Interviewer: What is the target?

Designer: It is an animal protein containing the guanine nucleotide exchange domain of translation elongation factor EF1B beta/delta. The site covers several strands and two loops, one bearing Trp82 and Asp83, the other Tyr115.

Interviewer: The target sequence is: RATLMTRLPSAKSRYVLPATPPATPNDASDEEDIDLFGSDDEAESAEVARIKEKRLAEYAAKKSKKPALIAKSSILLDVKPWDDETDMSKLEECVRSVSMDGLLWGQSKLVPVGYGIKKLQIGCVVEDDKVGTDMLEEAITAFEEYVQSVDVAAFNKI

The starting design, a 64-residue minibinder, is: SEAERIIERIMREVERARGDEGMDRLWVLFIIFRRAGGLSPAFRRRAKEFMKRAYKRLEAARHQ

Computed backbone of the complex, before any changes:
């Protein structure tokens, strides 16, 4: 194998941010043992506190029941053959045969890069929690007969 | 030789390029170098050394 140095896997997706909203301790404006409204009438006071607590419980339940947003990304991959004689149709078949939960292949094209050489540029959509670029690169470069390397040409969170 | 001239041209393309374009040019260089005939031993050694340096430079830039 003449080009071992070009087989080194690319650790392109090093960006892992936990989605941590800035959580500051808030004033608990709905502490039940604080009732600023109900000094006039104990029955009225209790009713207002009960309504306020119900509204907060409904809001919290609504937030917890809100469908989880599935974070997805659009990825454009450059798949590079070993030479200008590689069967690019078979190379594409190999790439599209890669299947995993959260991966959807899109459109592709052959991109000329000069000297009679072409690369395959193929798009996909991934669920961020299920599919990373390192998994795609590893799976695609496993087709050693056709694929020399894979690069991420574009990466956009959707 | 003509092969050596072509390879030197591609090496210059690799030097000028940044980021992902540089990796594309380096990949083209490997293909052409692998298929080339008639390279002097000195030129072959120099080209291999160039490709090693270029790969390290380009890979490091991706991780910055």

How do they meet?

Designer: The binder's second helix lies across the site, its first touches the target's Tyr115, and its third adds peripheral contacts. All structures and outcomes here come from a prediction model, and real binding may differ.

Interviewer: Does replacing the binder's Ile31 with Leu push predicted affinity up or down?

Designer: Down. Ile31, in the second helix, packs against the target's Trp82, Asp83 and Ile117, and Leu misses Asp83. The binder also loses its Asp20 salt bridge to target Lys12 and its Val28 contact with target Ile117. Leu branches farther from the backbone, which may fit less well. Ile stays.

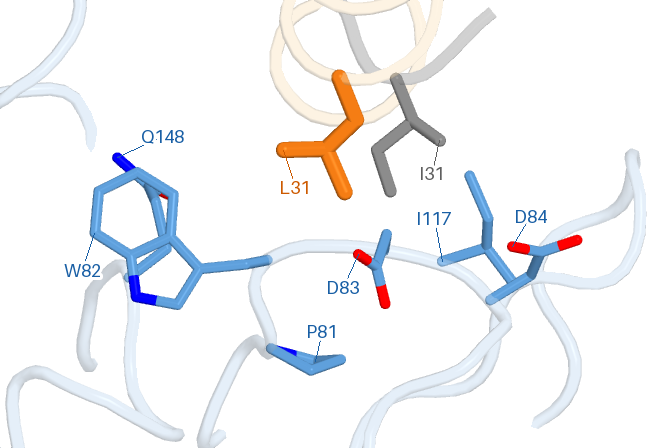
Ile31 to Leu near target Trp82, Asp83 and Ile117, with the old side chain gray, the new one orange and target residues blue. Only one of the repeated predictions is pictured each time, with dashes for its possible hydrogen bonds; the text follows the consensus of the predictions, so the two can differ.

Interviewer: Do Asp20 to Lys, Asp24 to Gln and Phe30 to Met, all in the second helix, leave modelled binding unchanged?

Designer: No, it goes up. Asp24 forms salt bridges with the target's Lys80 and Lys119 but sits near its Asp78 and Asp151. Neutral Gln avoids that repulsion, hydrogen bonds to Lys119 and touches Val113. Position 20 trades the target's Lys12 for a hydrogen bond to its Val152 backbone, while Met30 keeps target Met5 and loses Thr3. Charge relief may help, though the credit is shared. All three are carried forward.

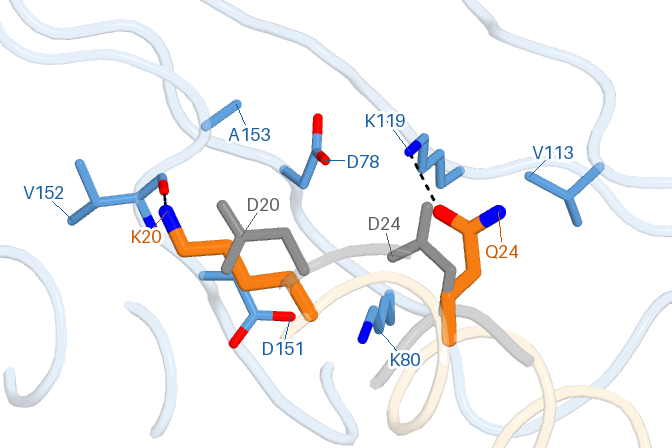
Asp24 to Gln and Asp20 to Lys near target Asp78, Lys119, Asp151 and Val152.

Interviewer: After Arg9 to Lys, Met30 to Trp and Arg34 to Ala, is the binder expected to attach better?

Designer: No, less well. Position 9, in the first helix, only grazes the target's Tyr115 either way. Trp30 rests on the target's Trp82 instead of Met5, and Ala34 cannot make the arginine's hydrogen bond to the Trp82 backbone. Either shift could be the cost.

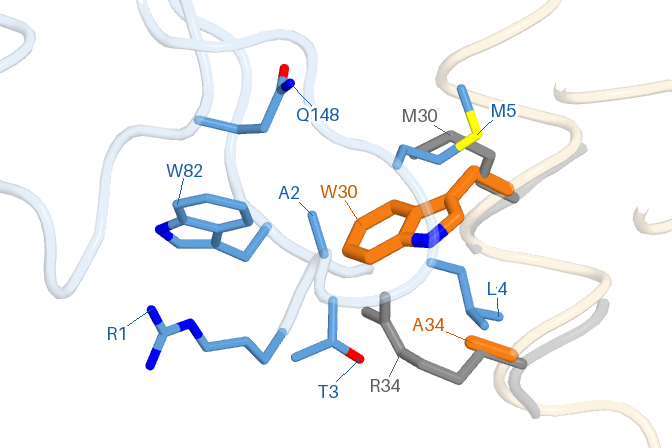
Met30 to Trp and Arg34 to Ala near target Met5 and Trp82.

Interviewer: Is the Ile32 to Val version a better predicted binder than the best design so far?

Designer: Yes, it is better, and Val is kept. Ile32 touches the target's Tyr115 and Ile117, whereas the smaller Val touches only Tyr115. A lost contact does not explain a gain, though the helix may sit more comfortably with less bulk.

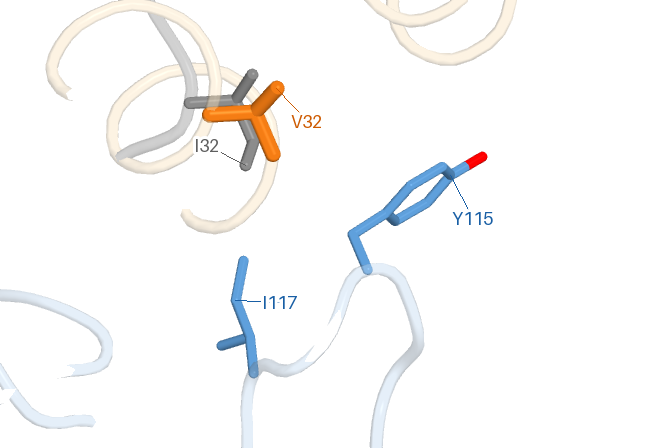
Ile32 to Val beside target Tyr115 and Ile117.

Interviewer: With Glu13 to Asp, Trp27 to Met and Val28 to Arg, would the modelled binder hold on more firmly?

Designer: No, far less firmly, and in a different pose. Trp27 lies among the target's Lys80, Pro81, Val113, Ile117, Lys119 and Gln148 and hydrogen bonds to the Pro81 backbone; Met retains only Ile117. Charged Arg28 abandons valine's hydrophobic contacts with target Val113, Tyr115 and Ile117, and the shorter Asp13 loses a hydrogen bond to Tyr115. Any of these could contribute.

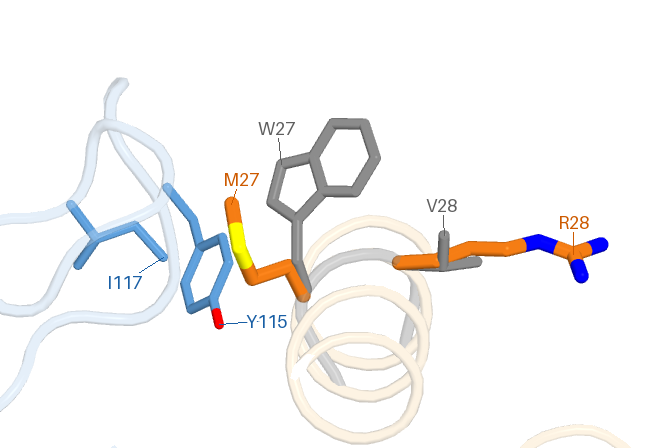
Trp27 to Met and Val28 to Arg with target Tyr115 and Ile117.

Interviewer: Which way does Arg35 to Gln move predicted affinity?

Designer: Sharply down. Arg35, late in the second helix, links two target loops through a salt bridge to Asp84 and a hydrogen bond to the Tyr115 backbone. Gln manages only a hydrogen bond to Asp84, and the pose shifts. Arginine's charge and reach probably both matter.

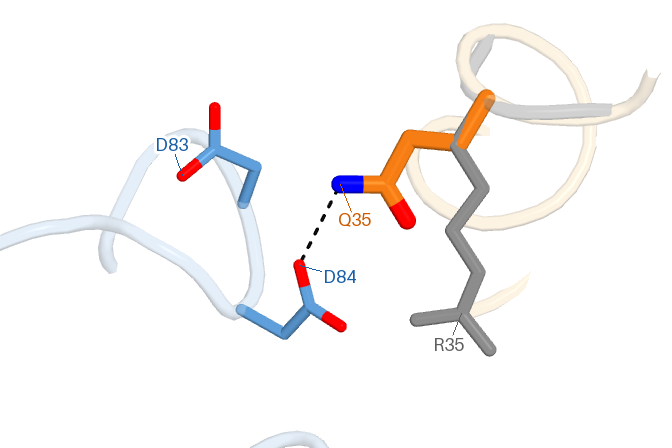
Arg35 to Gln near target Asp83 and Asp84.

Interviewer: Does Gln24 to Met leave computed binding unchanged?

Designer: No, it goes down. Met rests against the target's Lys119 but loses the hydrogen bond to it and the Val113 contact, and the pose shifts. This charged patch seems to prefer a polar partner.

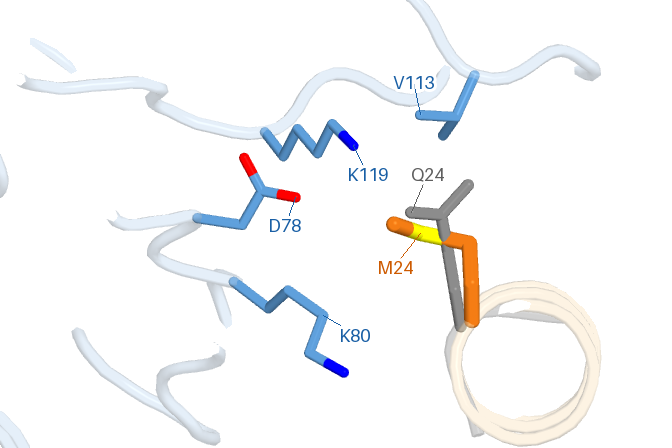
Gln24 to Met near target Val113 and Lys119.

Interviewer: After Glu13 to Arg and Arg35 to Lys, does the binder attach better in the model?

Designer: No, much less well, with no reliable placement. The replacements disturb both hydrogen bonds to the target's Tyr115. Lys keeps the charge at 35 but lacks arginine's broad hydrogen-bonding head. The charge reversal at 13 could equally be responsible.

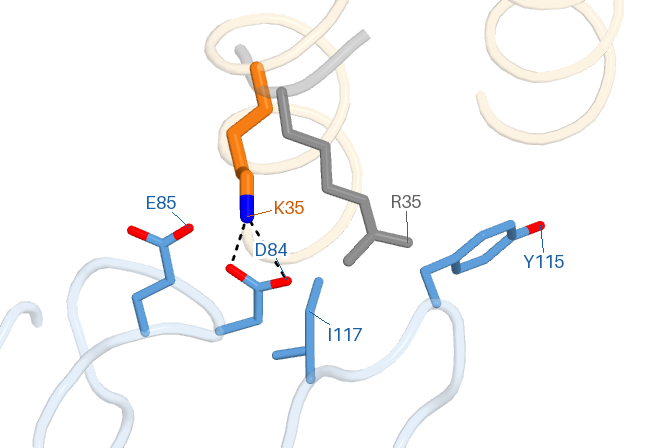
Arg35 to Lys near target Asp84 and Tyr115.

Interviewer: Do Ile10 to Thr and Gln24 to Ile make a better predicted binder?

Designer: No, a poorer one. Thr10, in the first helix, only brushes the target's Tyr115, where Ile packs against it. Ile24 cannot hydrogen bond to target Lys119. The binder's Arg35 gains packing on Tyr115, but its Val28 loses target Ile117. Both replacements plausibly loosen the fit.

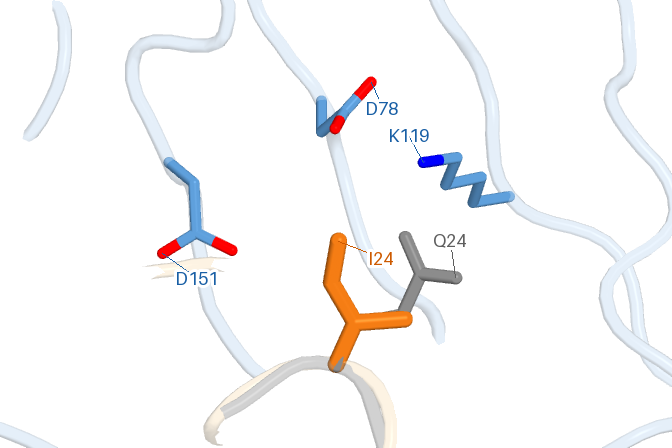
Gln24 to Ile near target Asp78, Lys119 and Asp151.

Interviewer: With Arg9 to Glu, Lys20 to Arg and Gly37 to Leu, is a firmer hold expected?

Designer: No, about as firm as before. Position 9 still skims the target's Tyr115, and loop position 37 makes no lasting contact. Arg20 keeps the hydrogen bond to target Val152, adding a salt bridge to Asp78 and packing on Ala153. The extra contacts bring no net gain, so the set is left behind.

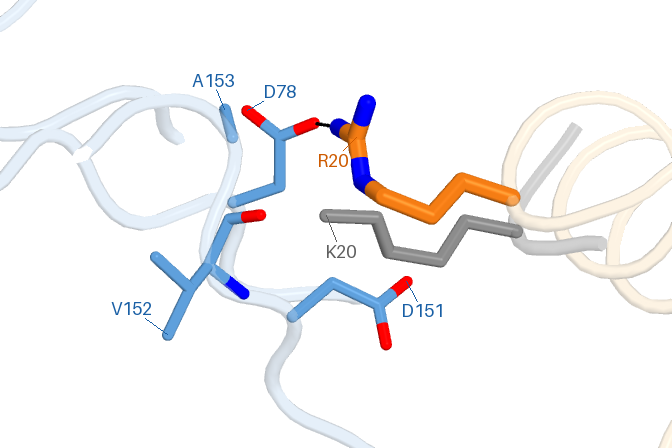
Lys20 to Arg near target Asp78, Val152 and Ala153.

Interviewer: Do Gln24 to Asp and Trp27 to Tyr push modelled affinity up or down?

Designer: Down. Tyr keeps the hydrogen bond to the target's Pro81 and most of the packing, except on Lys119. Asp24 restores its salt bridges but also the repulsion from target Asp78 and Asp151. The pose shifts, costing the binder's Ile6, Lys20 and Val28 some contacts and bringing Lys20 near the like-charged target Lys119. Neither replacement can be singled out.

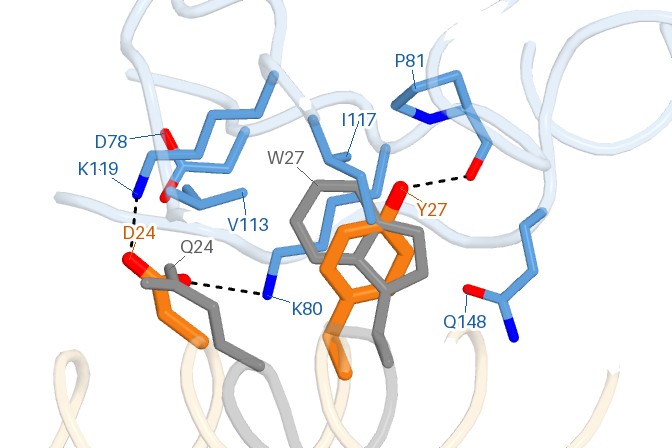
Trp27 to Tyr and Gln24 to Asp near target Asp78, Lys80, Pro81 and Lys119.

Interviewer: Does predicted binding stay the same with Ile6 to Met, Arg9 to Met and Arg25 to Gln?

Designer: No, it falls steeply, and the binder sits differently. Ile6 packs on the target's Tyr115, Arg9 grazes it, and Arg25 hydrogen bonds to the target's Val113 backbone. None of the new residues makes steady contact, so the old ones may together help orient the binder.

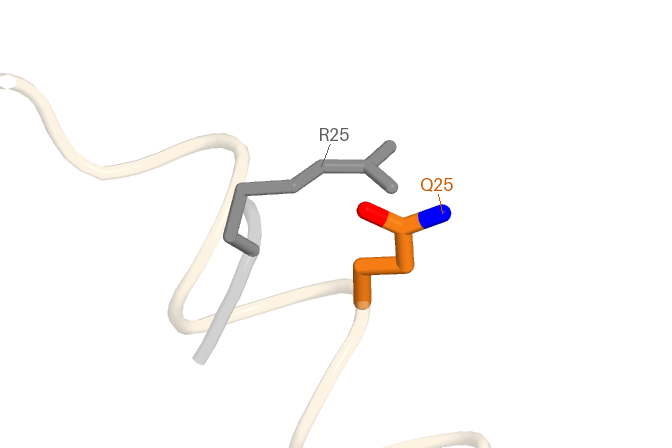
Arg25 to Gln, with no target residue near enough to draw.

Interviewer: After Gln24 to Met and Trp27 to Glu, is the binder expected to attach better?

Designer: No, far less well, and the model cannot place it confidently. Glu puts a negative charge where a large ring packs and donates a hydrogen bond to the target's Pro81. Met24 alone does less harm, which suggests Glu27 adds to the damage.

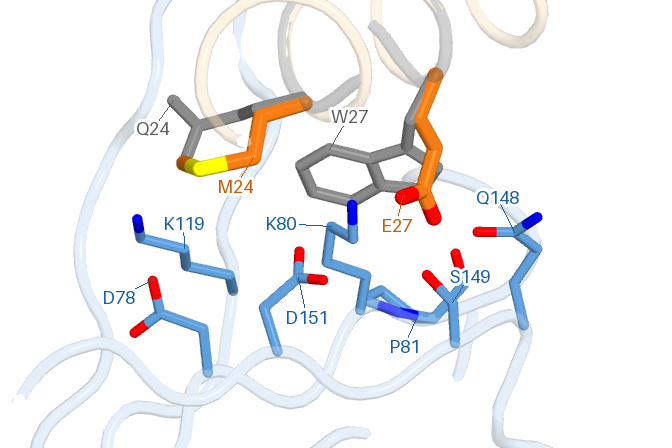
Trp27 to Glu and Gln24 to Met near target Lys80, Pro81 and Lys119.

Interviewer: Is the design with Ile6 to Ala, Glu13 to Gln and Arg34 to Lys a better binder in the model?

Designer: No, a much poorer one. Lys34 gains a salt bridge to the target's Asp83, which Arg by now hardly reaches. But Ala6 loses the packing on target Tyr115, Gln13 loses the hydrogen bond to it, and the binder's Arg25 releases target Val113. Those losses probably outweigh the new bridge.

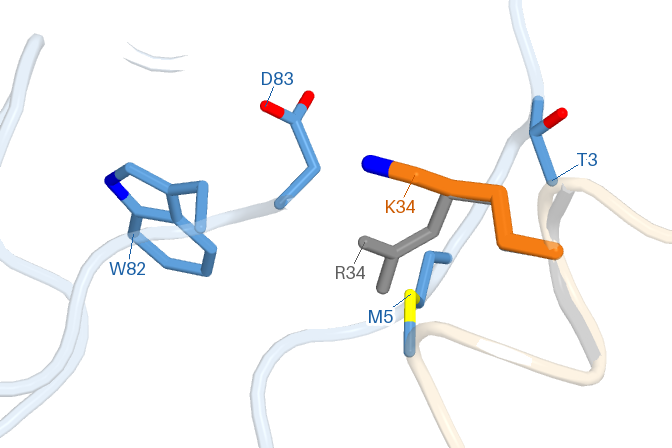
Arg34 to Lys near target Trp82 and Asp83.

Interviewer: Would Trp27 to Phe give a firmer predicted hold?

Designer: No, a far weaker one, with no dependable pose. Phe is aromatic but smaller, and its ring cannot donate a hydrogen bond to the target's Pro81 backbone. Tyr can, and keeps a pose, so that bond is probably important.

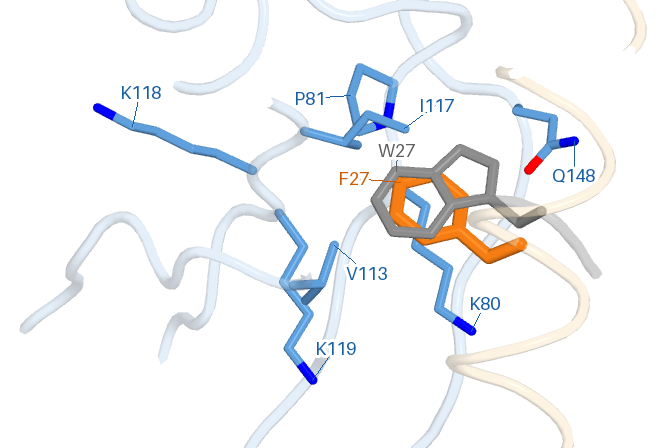
Trp27 to Phe among target Lys80, Pro81, Val113 and Ile117.

Interviewer: Do Ile10 to Asp and Ile31 to Phe raise or lower computed affinity?

Designer: They lower it greatly, leaving the placement uncertain. Asp puts a charge where Ile10 packs on the target's Tyr115, and Phe may crowd the space beside its Trp82 and Ile117. Either could be disruptive.

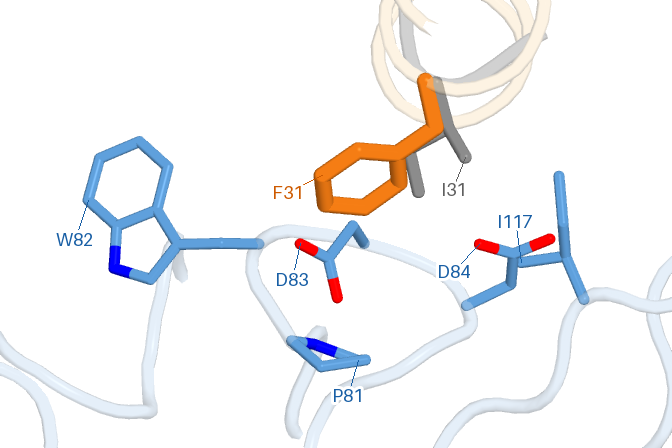
Ile31 to Phe near target Trp82, Asp83 and Ile117.

Interviewer: Do Lys20 to Trp and Trp27 to Met leave modelled binding unchanged?

Designer: No, it drops heavily, and no convincing pose emerges. Trp20 replaces a flexible, charged group that hydrogen bonds to the target's Val152. Met27 offers neither a ring nor a donor for target Pro81, which fits the other results there, though it is not isolated.

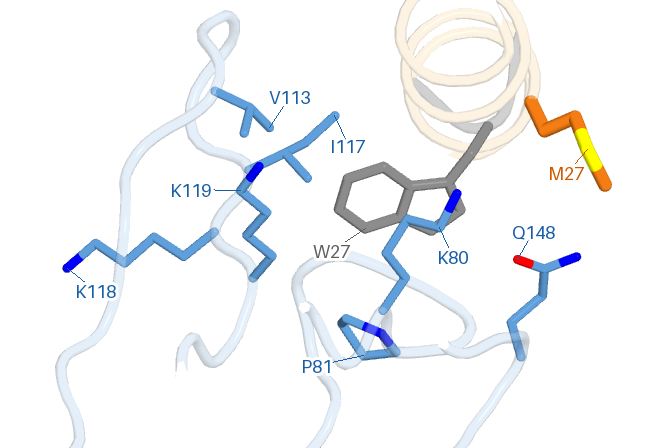
Trp27 to Met among target Lys80, Pro81, Ile117 and Lys119.

Interviewer: After Met23 to Arg and Lys52 to Glu, is the binder predicted to attach better?

Designer: Yes, it attaches better, and both are kept. Met23 scarcely reaches the target's Lys80, whereas Arg packs against its Asp151 and forms a salt bridge. Position 52, in the third helix, makes no steady contact either way. As the pose shifts, the binder's Lys20 gains a hydrogen bond to the target's Ala153 backbone, and its Arg62 engages target Val150 and Asp151. Binder Glu13 lets go of target Tyr115, and Val28 of Ile117. Better charge matching is a likely, but not isolated, cause.

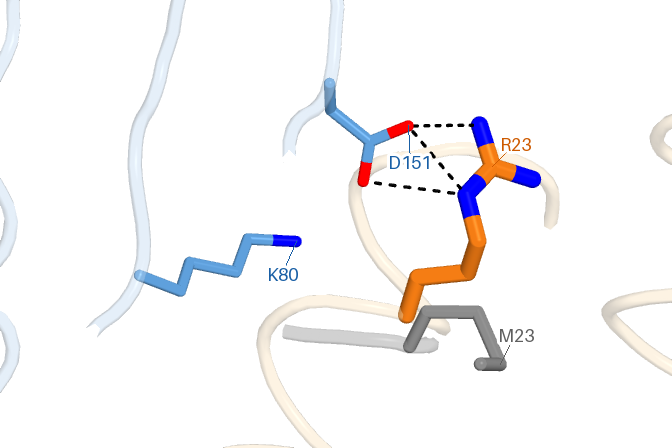
Met23 to Arg near target Lys80 and Asp151.

Interviewer: Do Lys20 to Gln, Ile31 to Leu and Tyr55 to Trp make a better predicted binder than the best design so far?

Designer: No, a poorer one. Gln20 loses the hydrogen bonds to the target's Val152 and Ala153 backbones. Leu31 keeps isoleucine's partners this time, and Trp55, in the third helix, gains target Leu8 and Pro9, but the binder's Trp27 loses target Gln148. The lost bonds may matter, though Leu31 is also unfavorable alone.

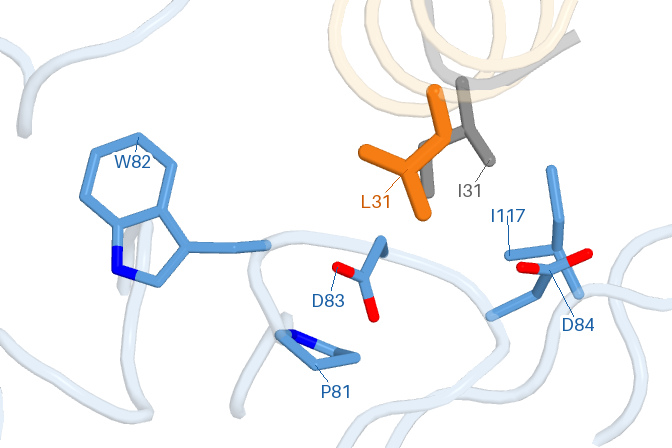
Ile31 to Leu near target Trp82, Asp83 and Ile117.

Interviewer: Which design is best overall?

Designer: The one carrying Lys20, Arg23, Gln24, Met30, Val32 and Glu52. It is predicted to bind far better than the start, with a confidently modelled interface.

Its sequence is: SEAERIIERIMREVERARGKEGRQRLWVLMIVFRRAGGLSPAFRRRAKEFMERAYKRLEAARHQ

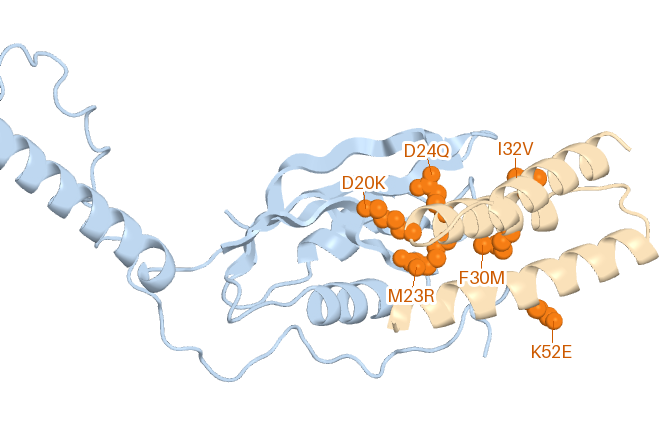
The final complex, with the target pale blue, the binder pale orange and side chains differing from the start as orange spheres.

Interviewer: What does this target want from a binder?

Designer: The predictions favor a second helix anchored by Trp27, packing broadly and hydrogen bonding to the target's Pro81, and by Arg35, linking the target's Asp84 and Tyr115. Around them they favor compact hydrophobic residues: Ile31 against the target's Trp82 and Ile117, and Val28, Val32, Ile6 and Ile10 against its Tyr115, with Arg25 holding its Val113 backbone.

Near the target's acidic Asp151 and the adjoining backbone, they favor positive side chains at binder positions 20, 23 and 62, and neutral, polar Gln at 24 facing target Lys119. They disfavor smaller residues at 27, Gln at 35, Leu at 31, and hydrophobic or acidic residues at 24. Extra contacts alone do not ensure a predicted gain.